The target is a Rieske (2Fe-2S) protein from Actinomycetota.

Target sequence: MTWHDAGAVSQLESEGRVVTRVAGREIGVVRGPDGELHGIRNRCPHHGGPLCFGTVRERLVGNPGRYEPSGRLVLHCPWHGWEFDLASGVCVDEPTMRAAVYAVRIEDGRVFVDA

Starting minibinder: NEIELLMKLVKESFKDFLVWKKYQKKVDKKSIKFYSKHLKKRFKRITNDPKLIKYFVKIFIKLALKEIKKQ

Here is the predicted structure of the unmutated complex.
Amino acid sequence: MTWHDAGAVSQLESEGRVVTRVAGREIGVVRGPDGELHGIRNRCPHHGGPLCFGTVRERLVGNPGRYEPSGRLVLHCPWHGWEFDLASGVCVDEPTMRAAVYAVRIEDGRVFVDA
Amino acid sequence: NEIELLMKLVKESFKDFLVWKKYQKKVDKKSIKFYSKHLKKRFKRITNDPKLIKYFVKIFIKLALKEIKKQ
């Protein structure tokens, strides 16, 4: 395992994400509304879309007209709308699809990804 | 409420559209309609009323068409 500098914490705070090339891959670090950081590959397993530029939201559970918060945060691919669990990278509606996830830490104002 | 959630999803879908648009050589009405097909799935998660789904897809298409006229 090798920690790579993925960008400035100030960018993450201002934009909600940093996306950079790390170890031959484009990897994004995304801050969820819970304040946690999530390292995810910026390549949707569906057709290669730029997953890390998608919207983050809490997935609702229940039926139309009666939804409740699930506590589950998802990243919504901007190309075809597939939703990926921020923690596991698993596609919610098609569990055989998975985006690679990476450990993240902050040190001295910089964001690091274990890739 | 359903209306607030649907409006929020339209705004999120428009942000996603702007990202998607950057990767296209050309964006026109036909490609916008093609892109909007998966939005019905998103809206069906909020409401089972097909008239509301159609209405909010129409709002999205109107916003997307206005955006490409700026370009």
């Amino acid at each position: 395992m090798t920690w790579h500098d993925a960008g400035a914490v100030s960018q993450l705070e201002s934009e909600g994400r940093v996306v950079t090339r790390v170890a031959g891959r484009e990897i994004g670090v995304v801050r969820g509304p819970d304040g946690e950081l999530h390292g995810i590959r910026n390549r949707c397993p569906h057709h290669g879309g730029p997953l890390c530029f998608g919207t983050v939201r809490e997935r609702l559970v229940g039926n139309p007209g009666r939804y409740e918060p699930s506590g589950r945060l998802v990243l919504h691919c901007p190309w075809h709308g597939w939703e990926f669990d921020l923690a596991s990278g698993v596609c919610v509606d098609e569990p055989t699809m998975r985006a690679a996830v990476y450990a993240v830490r902050i040190e001295d104002g910089r964001v690091f990804v274990d890739a | 409420n359903e209306i607030e959630l649907l409006m929020k999803l339209v705004k999120e879908s428009f942000k996603d559209f702007l990202v998607w648009k950057k990767y296209q050589k050309k964006v026109d009405k036909k490609s916008i309609k093609f892109y909007s097909k998966h939005l019905k799935k998103r809206f069906k998660r909020i409401t089972n009323d097909p008239k509301l789904i159609k209405y909010f897809v129409k709002i999205f298409i109107k916003l997307a068409l206005k955006e490409i006229k700026k370009q």

The structures and binding effects described here may be plausible, but they are computed, not measured.

## Variant 1: position 42

Methionine in place of the binder's Arg42 is predicted to destabilize the complex. Arg42, on the second helix, rests against the target's His76 and hydrogen-bonds to it, despite the like charge of target Arg57 nearby. With methionine, the binder cannot be placed reliably, so the polar contact probably outweighs the repulsion.

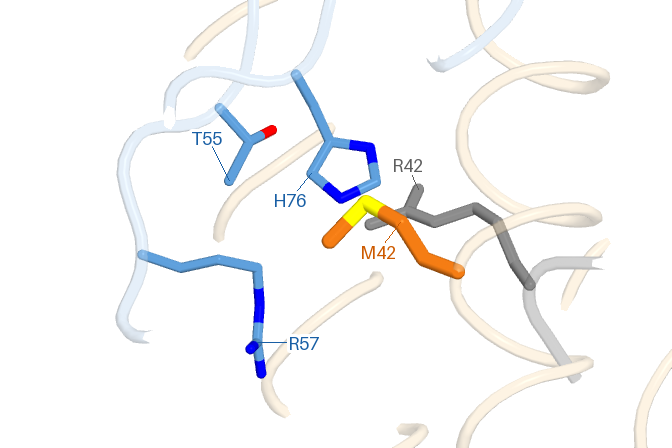
Methionine in place of Arg42 near target Thr55, Arg57 and His76, with the old side chain gray, the new one orange and the target blue. These views use one predicted model apiece and draw its polar contacts as dashes; the text goes by what most predictions agree on, which may be fewer bonds.

## Variant 2: positions 2 and 35

Isoleucine in place of Glu2, with glutamine in place of Tyr35, is predicted to destabilize the complex severely. Glu2 only grazes target Gly65, whereas Tyr35 lies against target Trp79 and hydrogen-bonds to the Pro78 backbone. No convincing binding mode remains. The tyrosine is the likelier loss, though the pair cannot establish that.

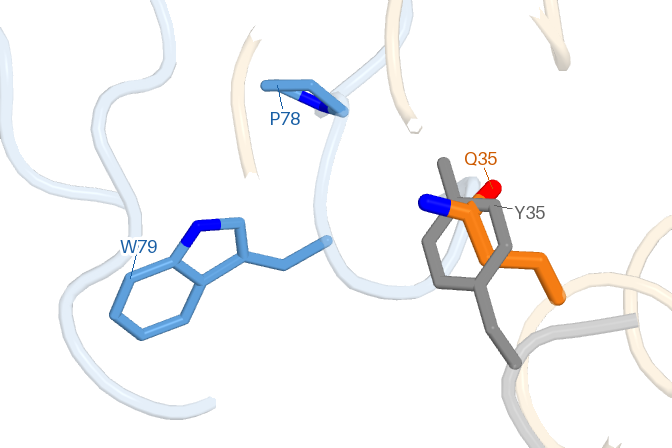
Glutamine in place of Tyr35, with target Pro78 and Trp79.

## Variant 3: position 38

Threonine in place of His38 leaves predicted stability about the same. Both side chains reach from the second helix to target His80, so that contact apparently needs no ring.

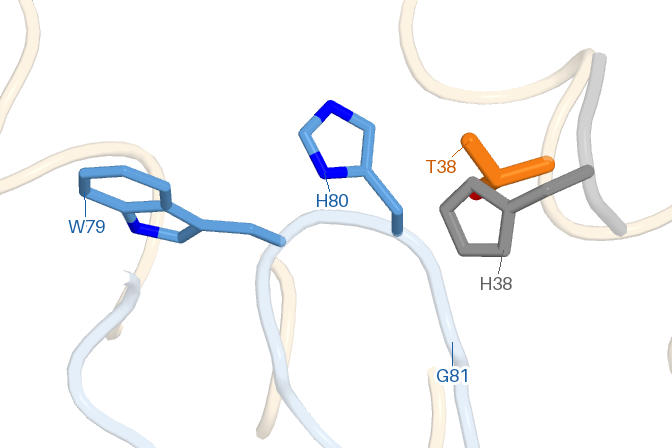
Threonine in place of His38, with target Trp79, His80 and Gly81.

## Variant 4: position 2

With tyrosine in place of Glu2, the complex is predicted to be about as stable as before. The ring merely brushes target Gly65, as the glutamate does, and this end of the first helix seems peripheral.

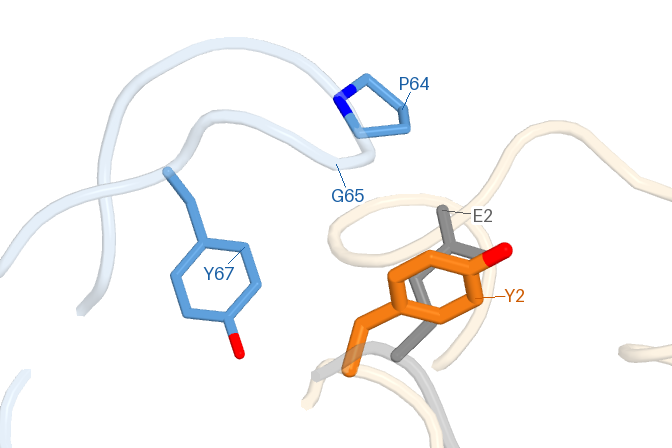
Tyrosine in place of Glu2, with target Pro64, Gly65 and Tyr67.

## Variant 5: positions 5 and 23

Tryptophan in place of Leu5 and isoleucine in place of Tyr23 together are predicted to destabilize the complex greatly. In the incumbent, the best design so far, both positions make hydrophobic contacts from the first helix: Leu5 with target Leu60, Tyr23 with target Pro50 and Trp79. The variant has no dependable placement, and either added bulk or the lost ring could be responsible.

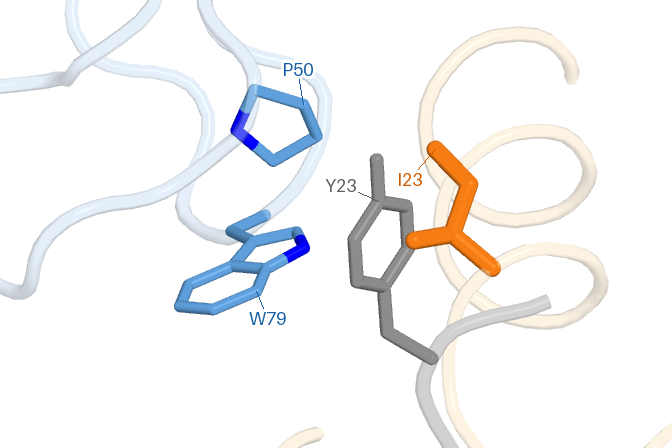
Isoleucine in place of Tyr23, with target Pro50 and Trp79.

## Variant 6: positions 12 and 46

Aspartate in place of Glu12, with valine in place of Ile46, is predicted to stabilize the complex greatly, and this variant becomes the incumbent. Asp12 keeps the glutamate's contact with target Thr55 and salt bridge to Arg57. Val46 gives up the isoleucine's backbone hydrogen bond to target Gly65 and its packing against Tyr67, and only skims that loop.

Elsewhere, the binder's Asp16 and Arg42 gain hydrogen bonds to target Thr55, and Arg42 no longer sits close to target Arg57. The shorter side chains may let the helices settle better around Thr55, but neither edit can be credited alone.

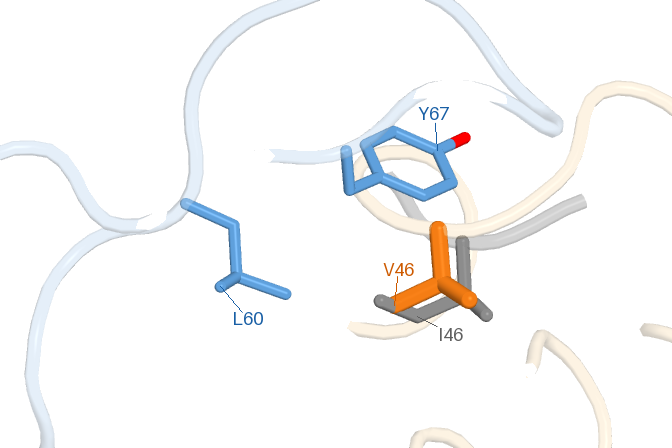
Valine in place of Ile46, with target Leu60 and Tyr67.

## Variant 7: position 8

Glutamate in place of Lys8 makes little difference to predicted stability. The lysine hardly reaches target Arg57, while the glutamate forms a salt bridge with it. However, the binder's Arg42 again approaches Arg57, and its Arg45 trades a backbone hydrogen bond to target Tyr67 for packing. The effects may cancel.

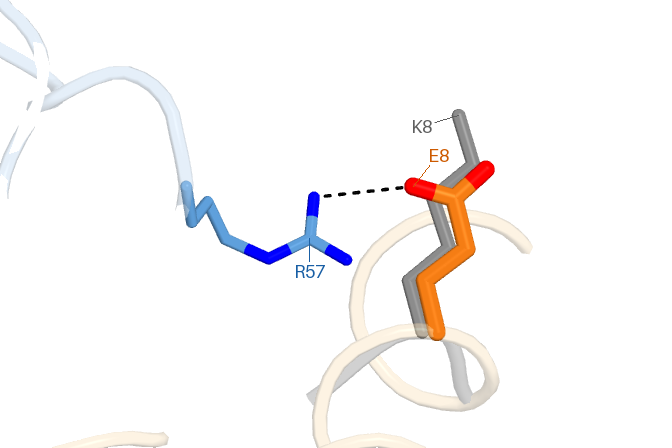
Glutamate in place of Lys8, with target Arg57.

## Variant 8: position 9

Glutamate in place of Leu9 is predicted to destabilize the complex. It too turns a marginal contact with target Arg57 into a salt bridge, with the same unfavorable approach of Arg42 and the same hydrogen bond lost from Arg45. The contacts do not clearly explain why it fares worse than Glu8.

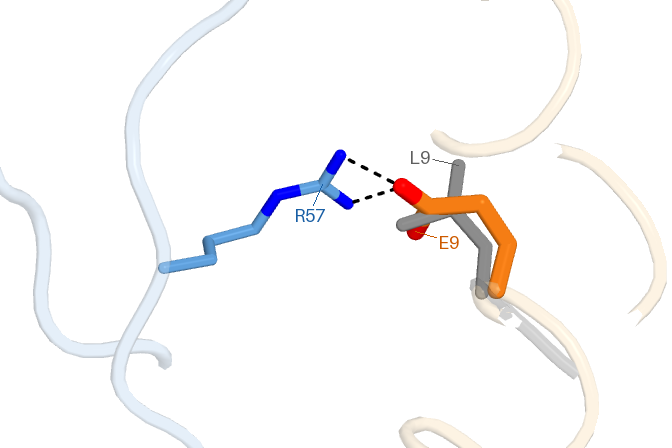
Glutamate in place of Leu9, with target Arg57.

## Variant 9: position 16

Glutamate in place of Asp16 is predicted to stabilize the complex, and it joins Asp12 and Val46 in the incumbent. From the first helix, the aspartate hydrogen-bonds to the side chain and backbone of target Thr55 and touches Pro78. Glutamate keeps all this, adds contact with Gly54 and His76, and hydrogen-bonds to His76. One more methylene apparently lets the carboxylate bridge two target strands, outweighing a lost contact between the binder's Lys15 and Thr55.

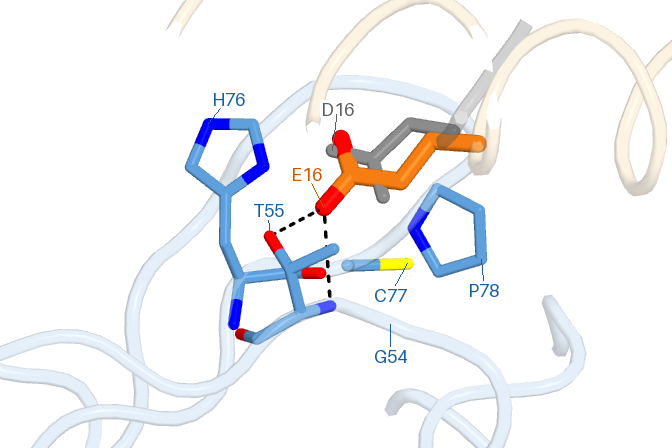
Glutamate in place of Asp16, with target Gly54, Thr55, His76, Cys77 and Pro78.

## Variant 10: position 16

Leucine in place of Glu16 is predicted to destabilize the complex sharply. It touches the same target residues but cannot make the glutamate's hydrogen bonds. The binder's Arg42 also loses its bond to target Thr55, and Tyr35 its contact with target Trp79. Asp12 and Lys15 pick up interactions with Thr55, but filling this site seems a poor substitute for satisfying its polar groups.

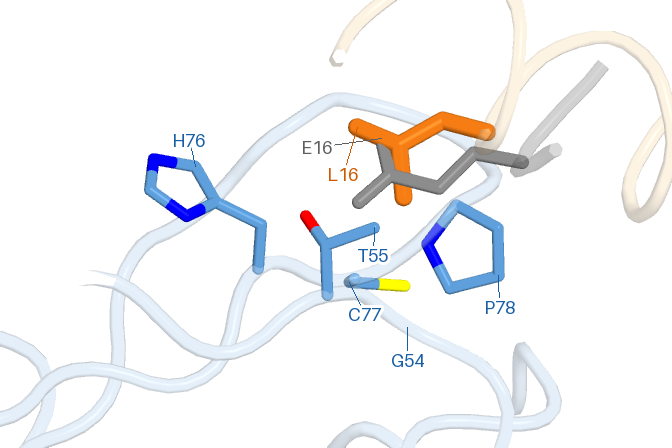
Leucine in place of Glu16, with target Gly54, Thr55, His76, Cys77 and Pro78.

## Variant 11: positions 23 and 48

Phenylalanine in place of Tyr23, combined with serine in place of Asn48, is predicted to destabilize the complex markedly. The incumbent sets Tyr23 against target Pro50 and Trp79, and Asn48, in a loop after the second helix, against target Pro64. Modest as both edits look, the binder's position becomes uncertain, and the pair alone cannot say which matters.

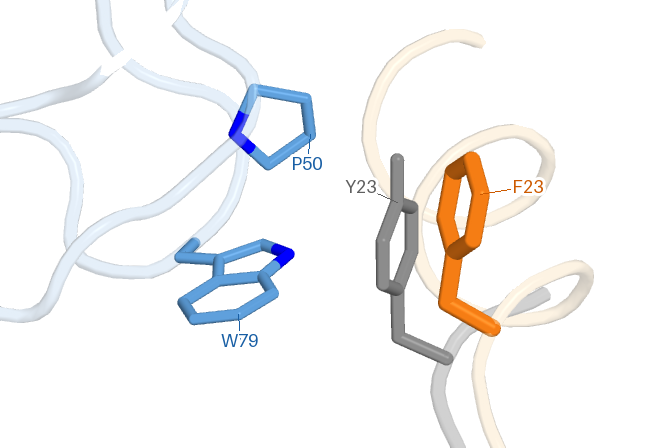
Phenylalanine in place of Tyr23, with target Pro50 and Trp79.

## Variant 12: position 20

With phenylalanine in place of Trp20, a large destabilization is predicted. The binder's tryptophan lies against the target's Trp79, and the smaller ring yields no reliable binding mode. The broad indole surface is probably what this contact needs.

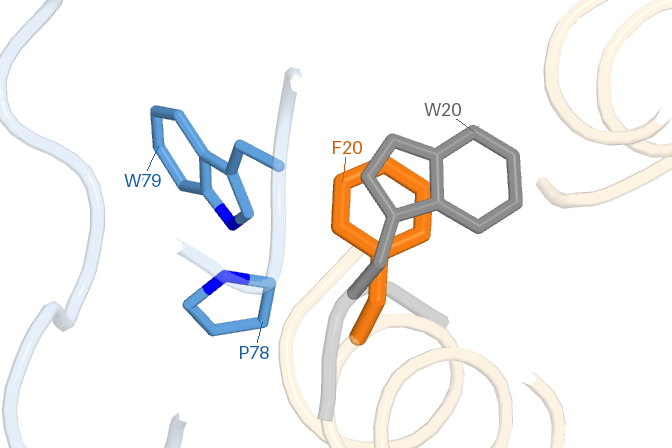
Phenylalanine in place of Trp20, with target Pro78 and Trp79.

## Variant 13: positions 16 and 31

Aspartate in place of Glu16 and aspartate in place of Ser31 are together predicted to destabilize the complex badly. The binder loses its defined placement, and with it the bridge between target Thr55 and His76. An earlier incumbent tolerated Asp16, which implicates Asp31 as well. Ser31, on the second helix, makes no persistent target contact, so the reason is unclear.

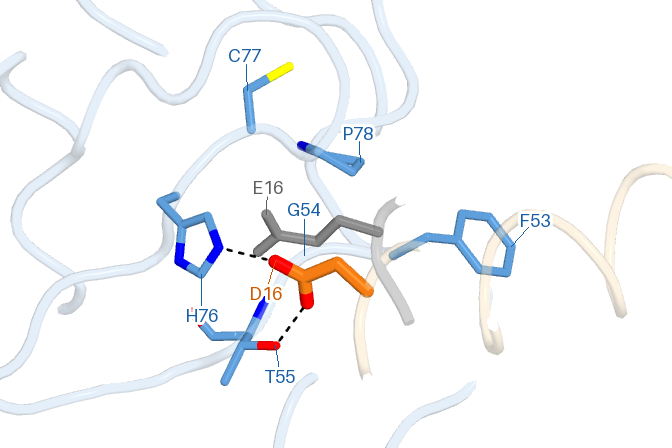
Aspartate in place of Glu16, with target Phe53, Gly54, Thr55, His76 and Pro78.

## Variant 14: positions 16 and 23

Lysine in place of Glu16, with tryptophan in place of Tyr23, is predicted to destabilize the complex heavily. One edit replaces the hydrogen-bond acceptor at target Thr55 and His76 with a positively charged donor, and the other enlarges the ring beside target Pro50 and Trp79. Either could explain why no credible docking emerges.

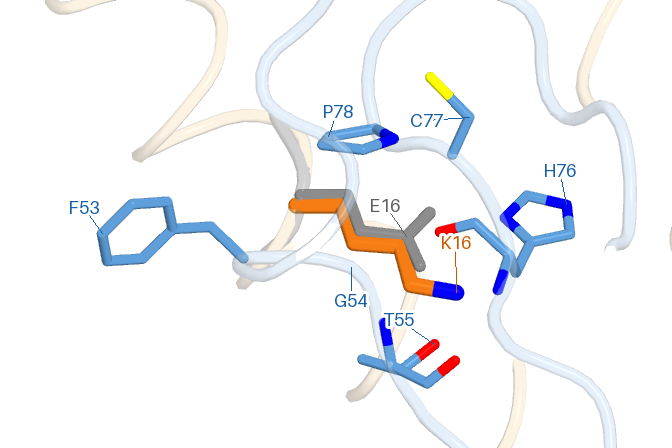
Lysine in place of Glu16, with target Phe53, Gly54, Thr55, His76 and Pro78.

## Variant 15: position 23

On its own, phenylalanine in place of Tyr23 is predicted to destabilize the complex severely. Removing just the hydroxyl leaves the binder without a dependable placement, enough to account for variant 11. The tyrosine shows only packing against target Pro50 and Trp79, with no hydrogen bond to the target, so the contacts do not explain this sensitivity.

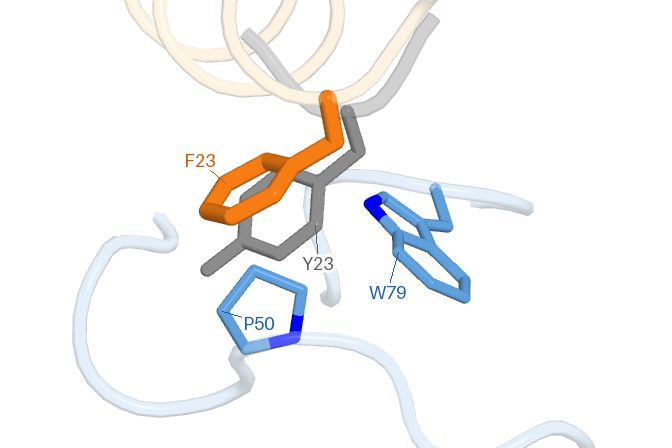
Phenylalanine in place of Tyr23, with target Pro50 and Trp79.

## Variant 16: position 24

Lysine in place of Gln24 brings a large predicted destabilization. Neither side chain makes lasting contact with the target from this binder loop, yet the variant docks differently. The effect is presumably indirect.

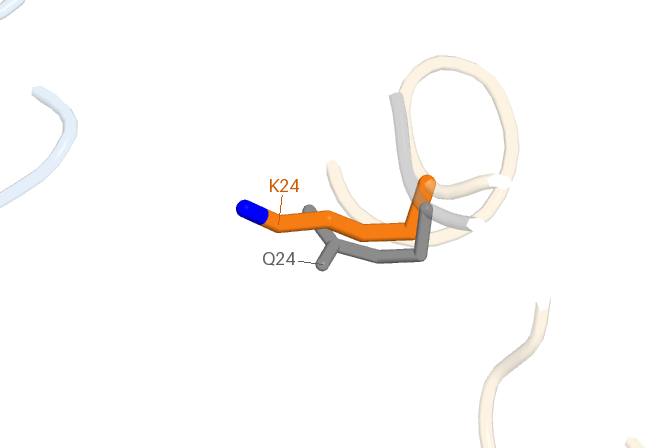
Lysine in place of Gln24, with no target residue close enough to be drawn.

## Variant 17: position 48

Predicted stability is essentially unchanged by serine in place of Asn48. The asparagine's contact with target Pro64 fades to a light touch on Pro64 and Gly65, while the binder's Arg45 gains contact with target Leu60. This edge of the interface appears forgiving.

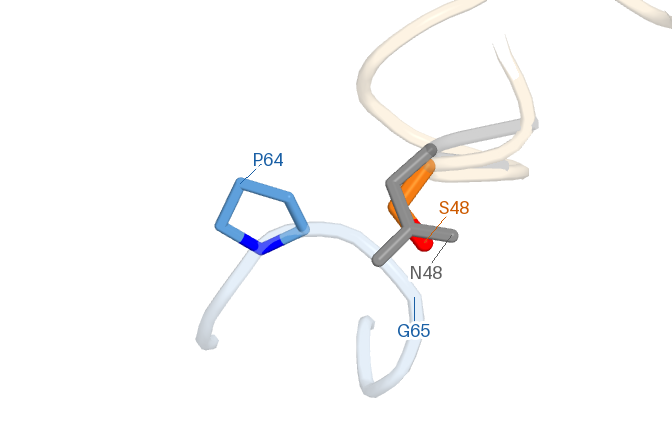
Serine in place of Asn48, with target Pro64 and Gly65.

## Variant 18: position 35

Lysine in place of Tyr35 is predicted to destabilize the complex strongly. The tyrosine offers both a ring to target Trp79 and a hydrogen bond to the Pro78 backbone. A flexible, charged chain probably cannot do both, and the binder's placement is again unresolved, as it is with glutamine here in variant 2.

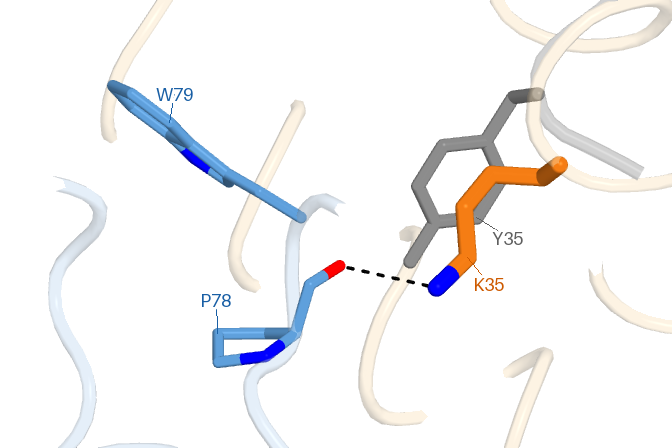
Lysine in place of Tyr35, with target Pro78 and Trp79.

## Variant 19: positions 12 and 38

Glutamate in place of Asp12, with asparagine in place of His38, is predicted to destabilize the complex greatly. Glu12 keeps the contact with target Thr55 and the salt bridge to Arg57. Asn38 retains target His80, loses Gly81 and gains a hydrogen bond to the Trp79 backbone.

Meanwhile, the binder's Glu16 no longer packs against Thr55, and Arg42 loses its hydrogen bond there. This partly mirrors variant 6, suggesting that a longer side chain at 12 disturbs the Thr55 network, although Asn38 may contribute.

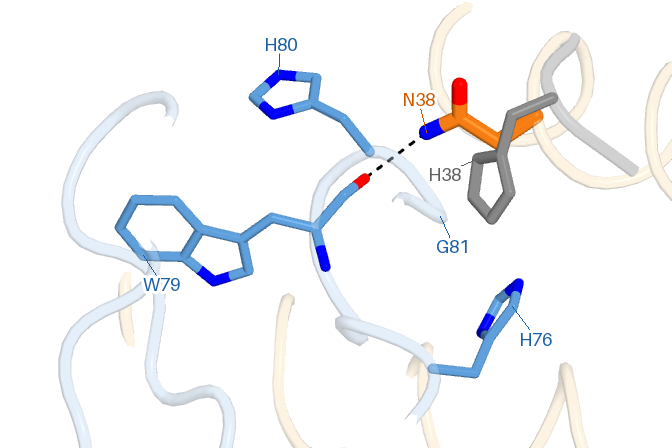
Asparagine in place of His38, with target His76, Trp79, His80 and Gly81.

## What the target wants

The best design is variant 9, which carries Asp12, Glu16 and Val46 and is predicted to form a far more stable complex than the start, with a confidently modelled interface.

Final sequence: NEIELLMKLVKDSFKEFLVWKKYQKKVDKKSIKFYSKHLKKRFKRVTNDPKLIKYFVKIFIKLALKEIKKQ

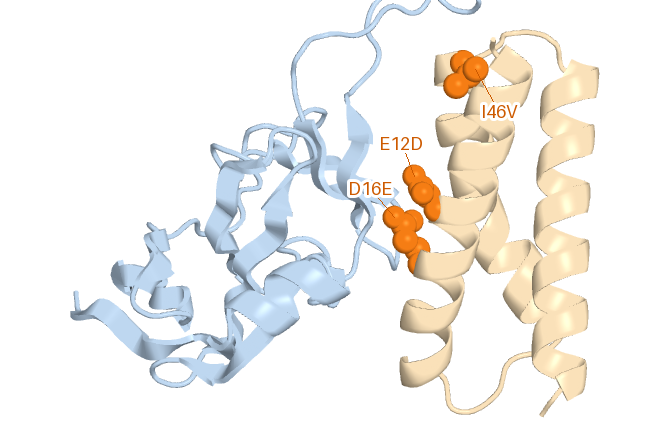
The final complex, with the target pale blue, the binder pale orange and side chains that differ from the start as orange spheres.

The predictions favor a polar network around target Thr55 and His76. Glutamate at binder position 16 hydrogen-bonds to both, and arginine at 42 bonds to Thr55 while resting on His76. Aspartate at 12 pairs with target Arg57, though its advantage appears only in company with Val46.

They also favor specific aromatics around target Pro50, Pro78 and Trp79: tryptophan at 20 and tyrosines at 23 and 35. Supporting contacts, not tested singly, come from the binder's Leu5 against target Leu60, Val19 against target Phe53 and Pro78, and Arg45 in salt bridges with target Glu83 and Asp93. Binder positions 2, 38 and 48 each tolerate at least one substitution.

The predictions argue against hydrophobic replacements at 16 or 42, and against even conservative swaps at 20 or 23. Extra acids at 8 or 9 bring no predicted gain, and positions away from the target, such as 24, cannot be assumed free to change.